The target is the S4 RNA-binding domain of tyrosine--tRNA ligase from Kineococcus radiotolerans: VRLAQLFADTGLAPSLSGARRTIGEGGAYVNNIKLTDPEATLRDVQLLHGRYAVLRRGKKSLASVAV

The starting binder is a 125-residue nanobody (VHH): DVQLVESGGGLVQPGGSLRLSCAASGRTFSIILMGWFRQAPGKEREFVVAISRDGVTIDAVSLEGRFTISRDNAKNTVYLQINSLRPEDTAVYYCASTTRKIVVLSARGVDQFYWGQGTLVTVSS

Residues are numbered sequentially along each chain, not by an antibody scheme. All structures and binding outcomes here are computational predictions, and none has been measured experimentally.

The site centres on the target strand that runs through L62, S64 and A66. The binder's CDR3 pairs with these residues through the backbones of L105, V103 and K101, while its I102 and V104 rest against target V65 and T10. CDR2 covers a neighbouring patch of the target, including L48, H49, Y52 and V54, and framework residue F47 meets target L62. Mutations are always in the binder. Each variant is built on and compared with the reference, the best design so far.

## Variant 1: R108D

R108 in CDR3 hydrogen-bonds to the backbone of target G11, and aspartate reverses its charge. Predicted affinity is essentially unchanged, so the reference stays. D108 makes no stable target contact, which suggests that the original bond contributes little.

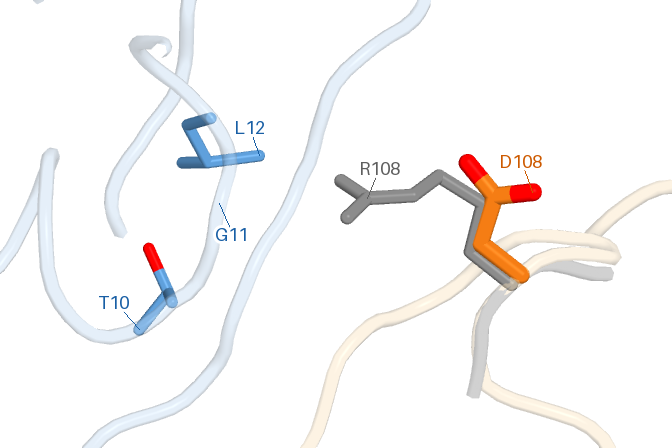
R108D near target T10, G11 and L12, with the old side chain gray, the new one orange and target residues blue. Here and below, any dashes link polar atoms that lie close in one sampled model; the description keeps to bonds found in a majority of the models.

## Variant 2: D54A/L105V

D54 hydrogen-bonds to target H49 and Y52 and forms a salt bridge with target R51, while L105 both pairs and packs with target L62. Shortening the two is expected to reduce affinity sharply. The complex cannot be modelled confidently, and lost polar bonds, poorer packing or both could be responsible.

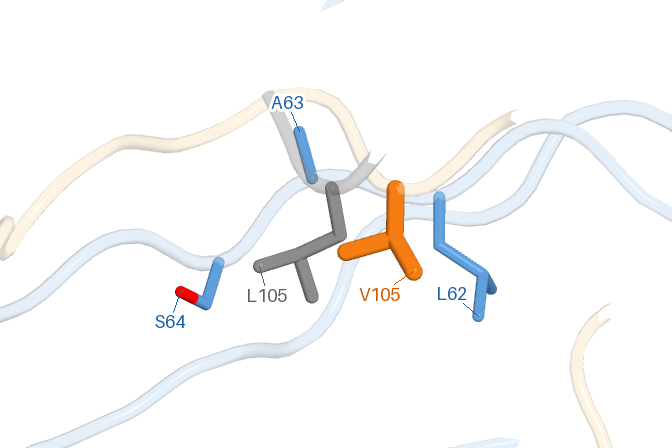
L105V beside target L62, A63 and S64.

## Variant 3: V103I

Isoleucine adds one carbon to V103, whose backbone pairs with target S64. The predicted effect is negative, and no reliable binding geometry emerges. Isoleucine could make the same backbone bond, so the contacts do not explain the loss.

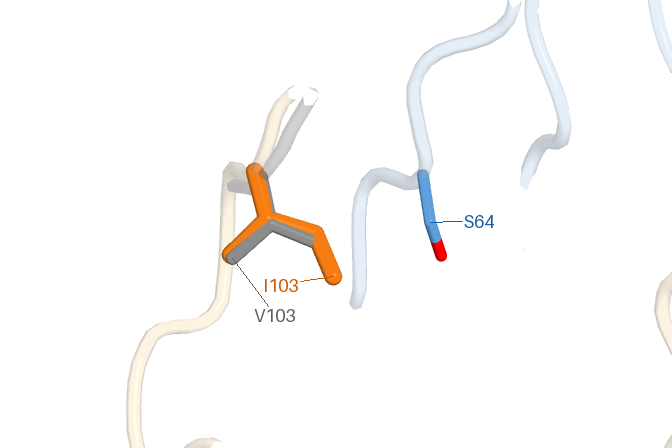
V103I opposite target S64.

## Variant 4: D54M

Here D54 alone changes, placing a nonpolar side chain where aspartate engages target H49, R51 and Y52. Predicted affinity falls steeply, and the binder's placement becomes uncertain. Methionine probably cannot replace the carboxylate's polar interactions, a limitation that alanine shares.

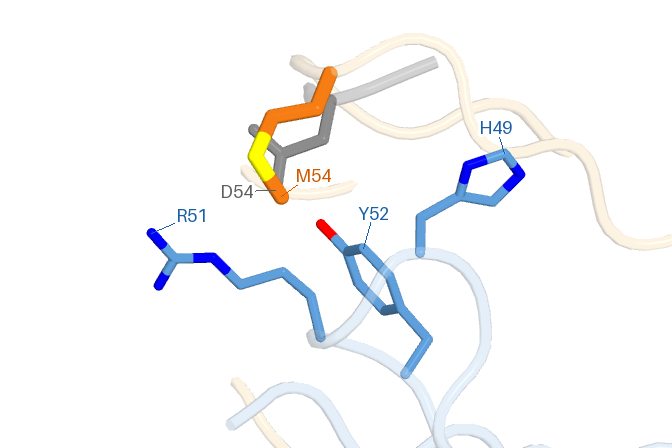
D54M with target H49, R51 and Y52.

## Variant 5: L105K

Lysine introduces a charge where L105 lies against target L62. The predicted effect is strongly negative. Although the modelled complex is unreliable, a plausible reason is the cost of drawing a charged group out of water into a hydrophobic contact.

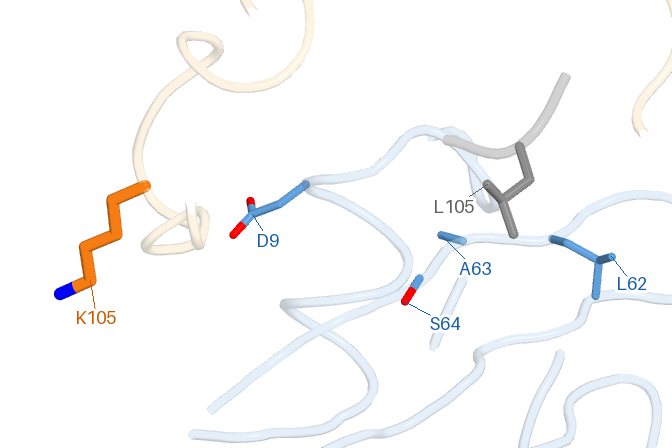
L105K overlaid on the earlier design's pose, with target D9, L62, A63 and S64.

## Variant 6: V56I

V56 in CDR2 nestles against target L48, H49 and Y52. Enlarging it to isoleucine is expected to reduce affinity. The new contacts cannot be assigned with confidence, but the space among these residues may be too small for another carbon.

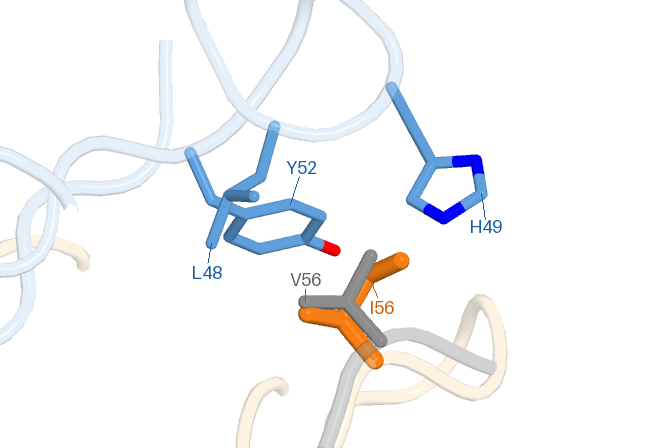
V56I among target L48, H49 and Y52.

## Variant 7: S52T/K101R

Binder S52 touches target Y52, and K101 pairs and packs with target A66. Together, these conservative mutations are expected to enhance affinity, and the variant becomes the reference. T52 and R101 keep the same contacts, while binder R53 now lies near the like charge of target R51. Nothing here clearly explains the gain, and neither mutation can be credited alone.

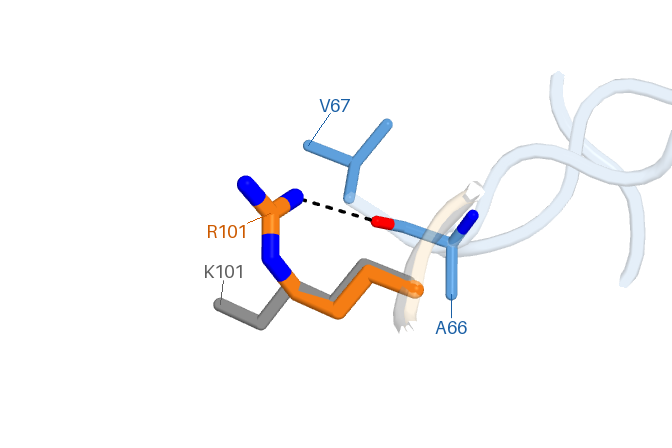
K101R alongside target A66 and V67.

## Variant 8: I58V

Valine trims one carbon from I58, which rests on target V54. A large reduction in affinity is predicted, with no dependable model of the complex. The full length of isoleucine may be needed to reach this hydrophobic part of the sheet.

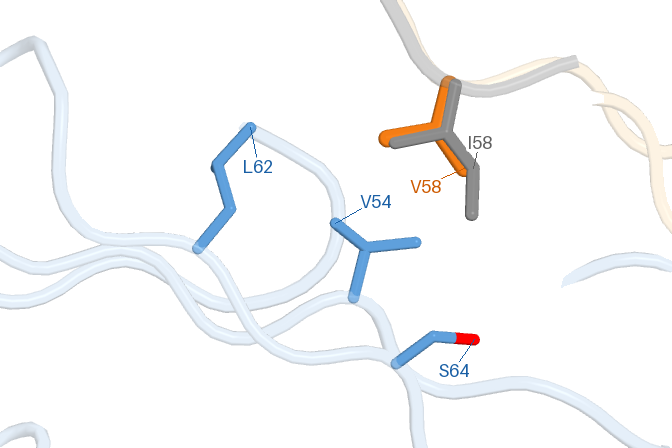
I58V with target V54, L62 and S64.

## Variant 9: R101K/L105H

R101, paired with target A66, reverts to lysine, and histidine replaces L105, which in the reference contacts target L62 and A63. The predicted effect is severely negative, and the binding mode is unresolved. Since lysine is accommodated in the starting design, the polar histidine ring is the likelier cause, although it is not tested alone.

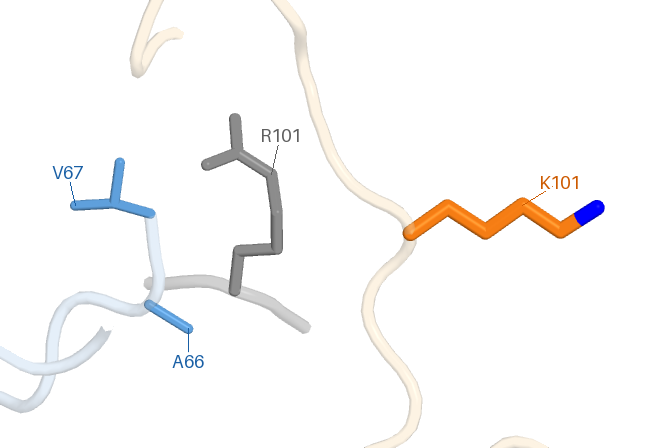
R101K overlaid on the earlier design's pose, with target A66 and V67.

## Variant 10: V56A

Alanine removes two methyl groups from V56 where it meets target L48, H49 and Y52. The predicted effect is neutral, and valine is retained. A56 still touches target L48 and H49 but not Y52. Taken with V56I, this suggests that the position tolerates shrinking better than growth.

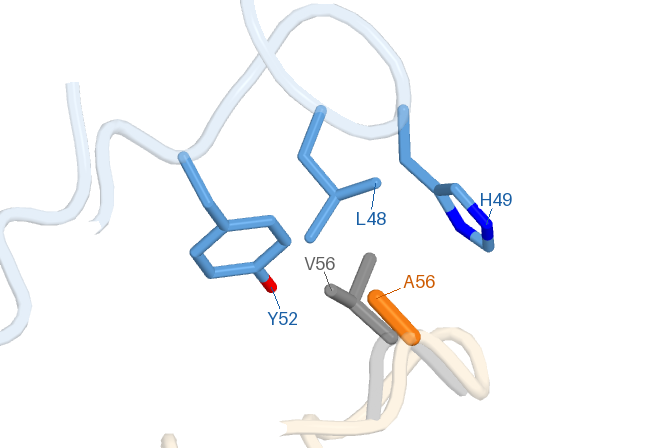
V56A facing target L48, H49 and Y52.

## Variant 11: S106T

S106 in CDR3 has no persistent target contact, and threonine gives it a methyl group. The predicted effect is positive, making this the new reference. T106 lies against target S61, while binder D54 gains a hydrogen bond to target H49 and loses its salt bridge with target R51. The added packing may help, as may threonine's preference for an extended backbone.

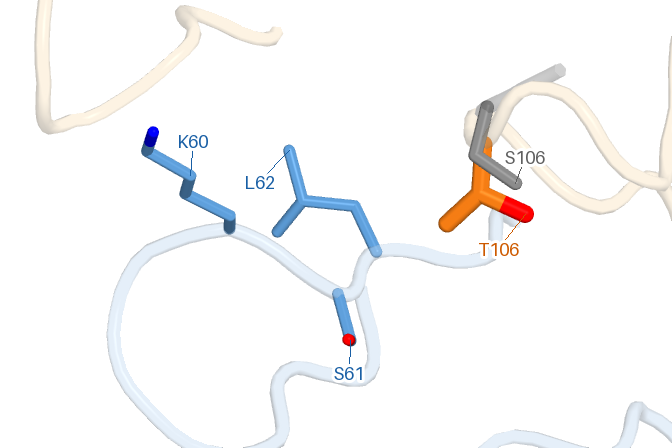
S106T next to target K60, S61 and L62.

## Variant 12: R108K

Lysine preserves the charge of R108, which touches target G11 and bonds to its backbone. No appreciable change in affinity is expected, and the reference keeps arginine. Like aspartate, K108 forms no lasting contact, again implying that this interaction is dispensable.

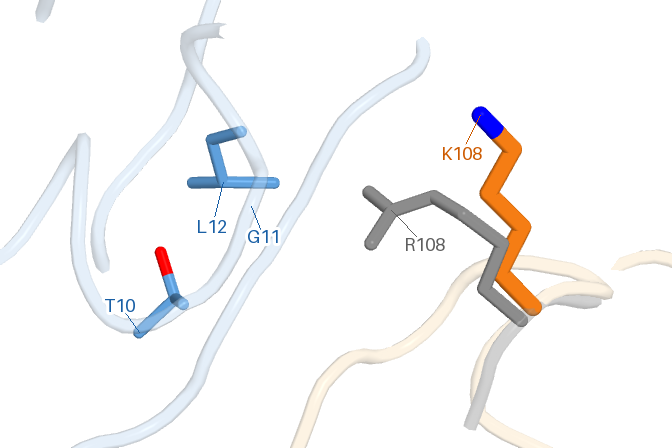
R108K near target T10, G11 and L12.

## Variant 13: T106P

Proline replaces T106, the neighbour of target S61. This is expected to reduce affinity greatly, and the binder can no longer be placed reliably. Proline restricts the backbone and lacks an amide hydrogen, so it may distort the adjoining strand pairing.

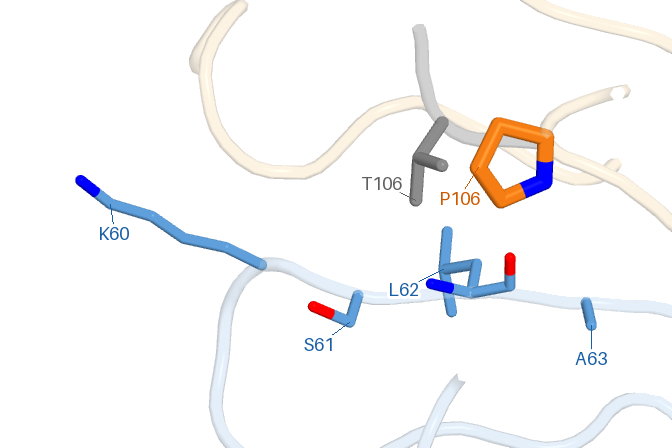
T106P along target K60, S61, L62 and A63.

## Variant 14: G55S/I58L

G55 only grazes target H49, whereas I58 sits against target V54. The pair has a strongly negative predicted effect and yields no trustworthy geometry. Serine may strain a turn that suits glycine, or leucine's different branching may fit poorly; the two cannot be separated.

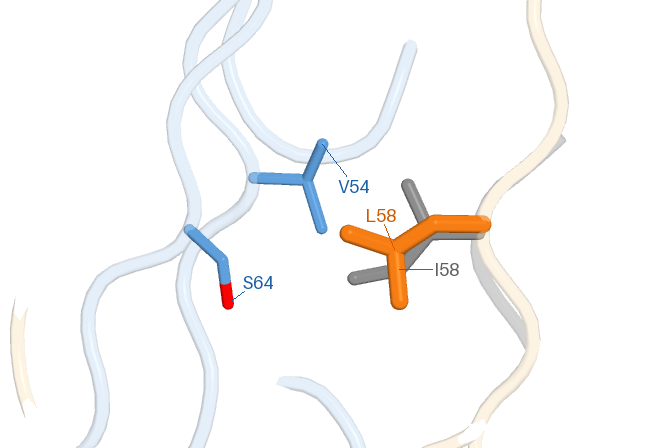
I58L with target V54 and S64.

## Variant 15: L105M/R108Y

These mutations alter the contacts of L105 with target L62 and A63, and of R108 with target G11. Affinity is expected to drop substantially, and the new interface is uncertain. The tolerance of position 108 so far points toward methionine, but a bulky tyrosine could also interfere.

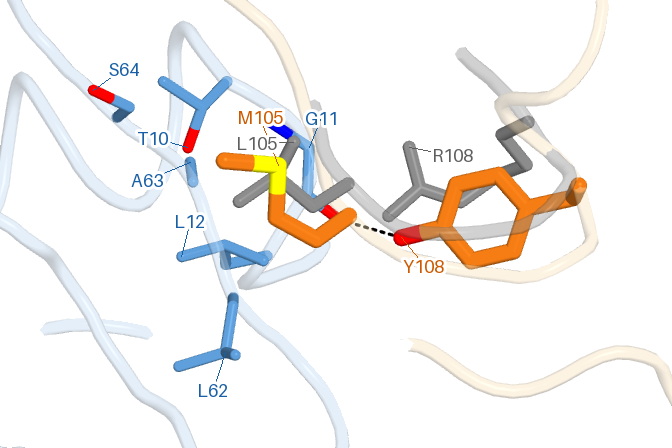
L105M/R108Y with target T10, G11, L12, L62, A63 and S64.

## Variant 16: T52Q

Binder T52, which leans on target Y52, becomes the longer glutamine. The predicted effect is large and negative. Q52 instead contacts target R51 and bonds to its backbone, while binder D54 loses its hydrogen bonds to target H49 and Y52. One new bond apparently cannot offset the disruption of this network.

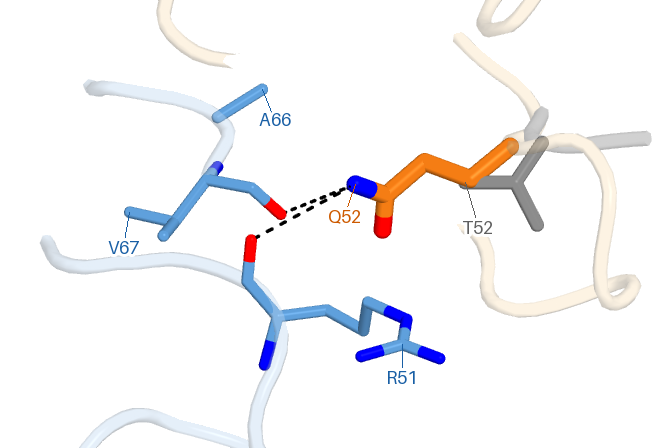
T52Q with target R51, A66 and V67, the old binder overlaid on the new pose.

## Variant 17: I58T/T106Q

I58 contacts target V54, and T106 contacts target S61. Replacing both is expected to reduce affinity markedly, and no convincing complex results. A shorter, more polar residue at 58 would plausibly pack poorly, in line with I58V, though glutamine may also contribute.

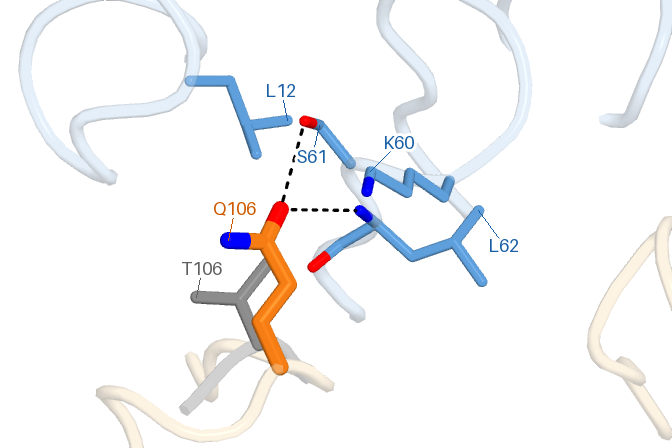
T106Q beside target L12, K60, S61 and L62.

## Variant 18: T52Y

Tyrosine places an aromatic ring where binder T52 meets target Y52. It is expected to enhance affinity greatly, and the variant becomes the reference. Binder Y52 keeps that contact and adds a hydrogen bond to target S64, while R101 gains one to the backbone of target V67. These gains seem to outweigh the loss of D54's backbone bond to target H49 and of packing by R101 and V104 against target A66 and T10. Unlike glutamine, tyrosine leaves D54 bonded to both target H49 and Y52.

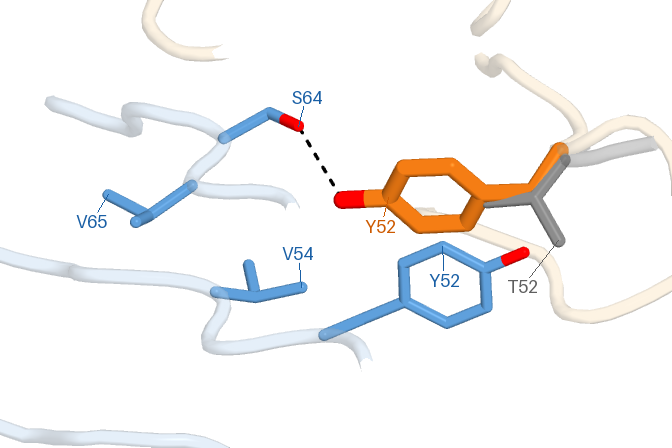
T52Y with target Y52, V54, S64 and V65.

## Variant 19: Y52F/A107T

Phenylalanine removes the hydroxyl from binder Y52, which contacts target Y52 and S64, and threonine replaces A107, which has no stable target partner. The predicted effect is strongly negative, so the reference stands. F52 still meets target Y52 but loses the S64 bond, T107 remains unengaged, and V104 regains contact with target T10. The missing hydroxyl is the likeliest cause, though A107T cannot be excluded.

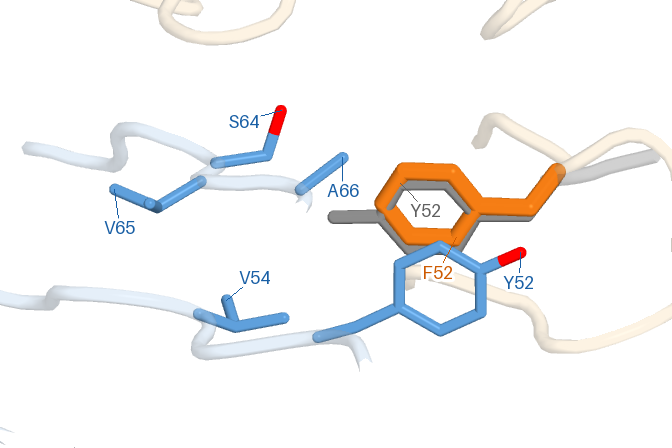
Binder Y52F with target Y52, V54, S64, V65 and A66.

## The resulting design

The best design overall is variant 18, which carries S52Y/K101R/S106T relative to the start and is predicted to bind far better, with a confidently modelled interface: DVQLVESGGGLVQPGGSLRLSCAASGRTFSIILMGWFRQAPGKEREFVVAIYRDGVTIDAVSLEGRFTISRDNAKNTVYLQINSLRPEDTAVYYCASTTRRIVVLTARGVDQFYWGQGTLVTVSS

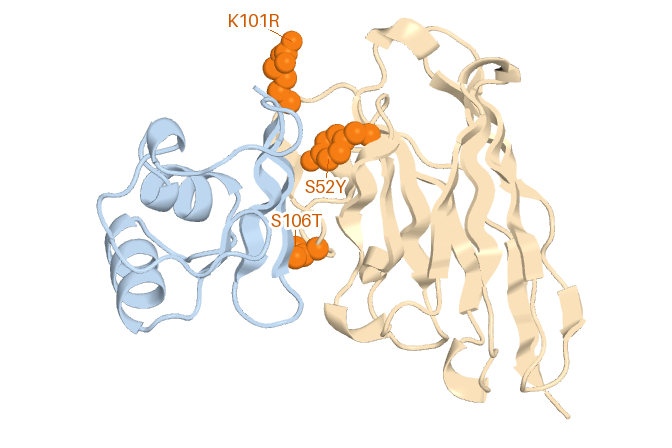
The final complex, with the target pale blue, the binder pale orange and side chains that differ from the start as orange spheres.

For this target, the predictions favor a CDR3 whose backbone at 101, 103 and 105 pairs with target A66, S64 and L62. They prefer valine to isoleucine at 103, leucine at 105, and threonine at 106 against target S61. Arginine suits 101, although its benefit is never isolated. Lysine at 105 and proline at 106 are best avoided, whereas 108 accepts either charge.

In CDR2, the predictions favor tyrosine at 52, where it both packs against target Y52 and bonds to target S64, and aspartate at 54 for hydrogen bonds to target H49 and Y52. Position 56 does best with a small side chain, valine or alanine, and 58 with isoleucine against target V54. They disfavor glutamine at 52, a nonpolar residue at 54, added bulk at 56 and a shorter side chain at 58.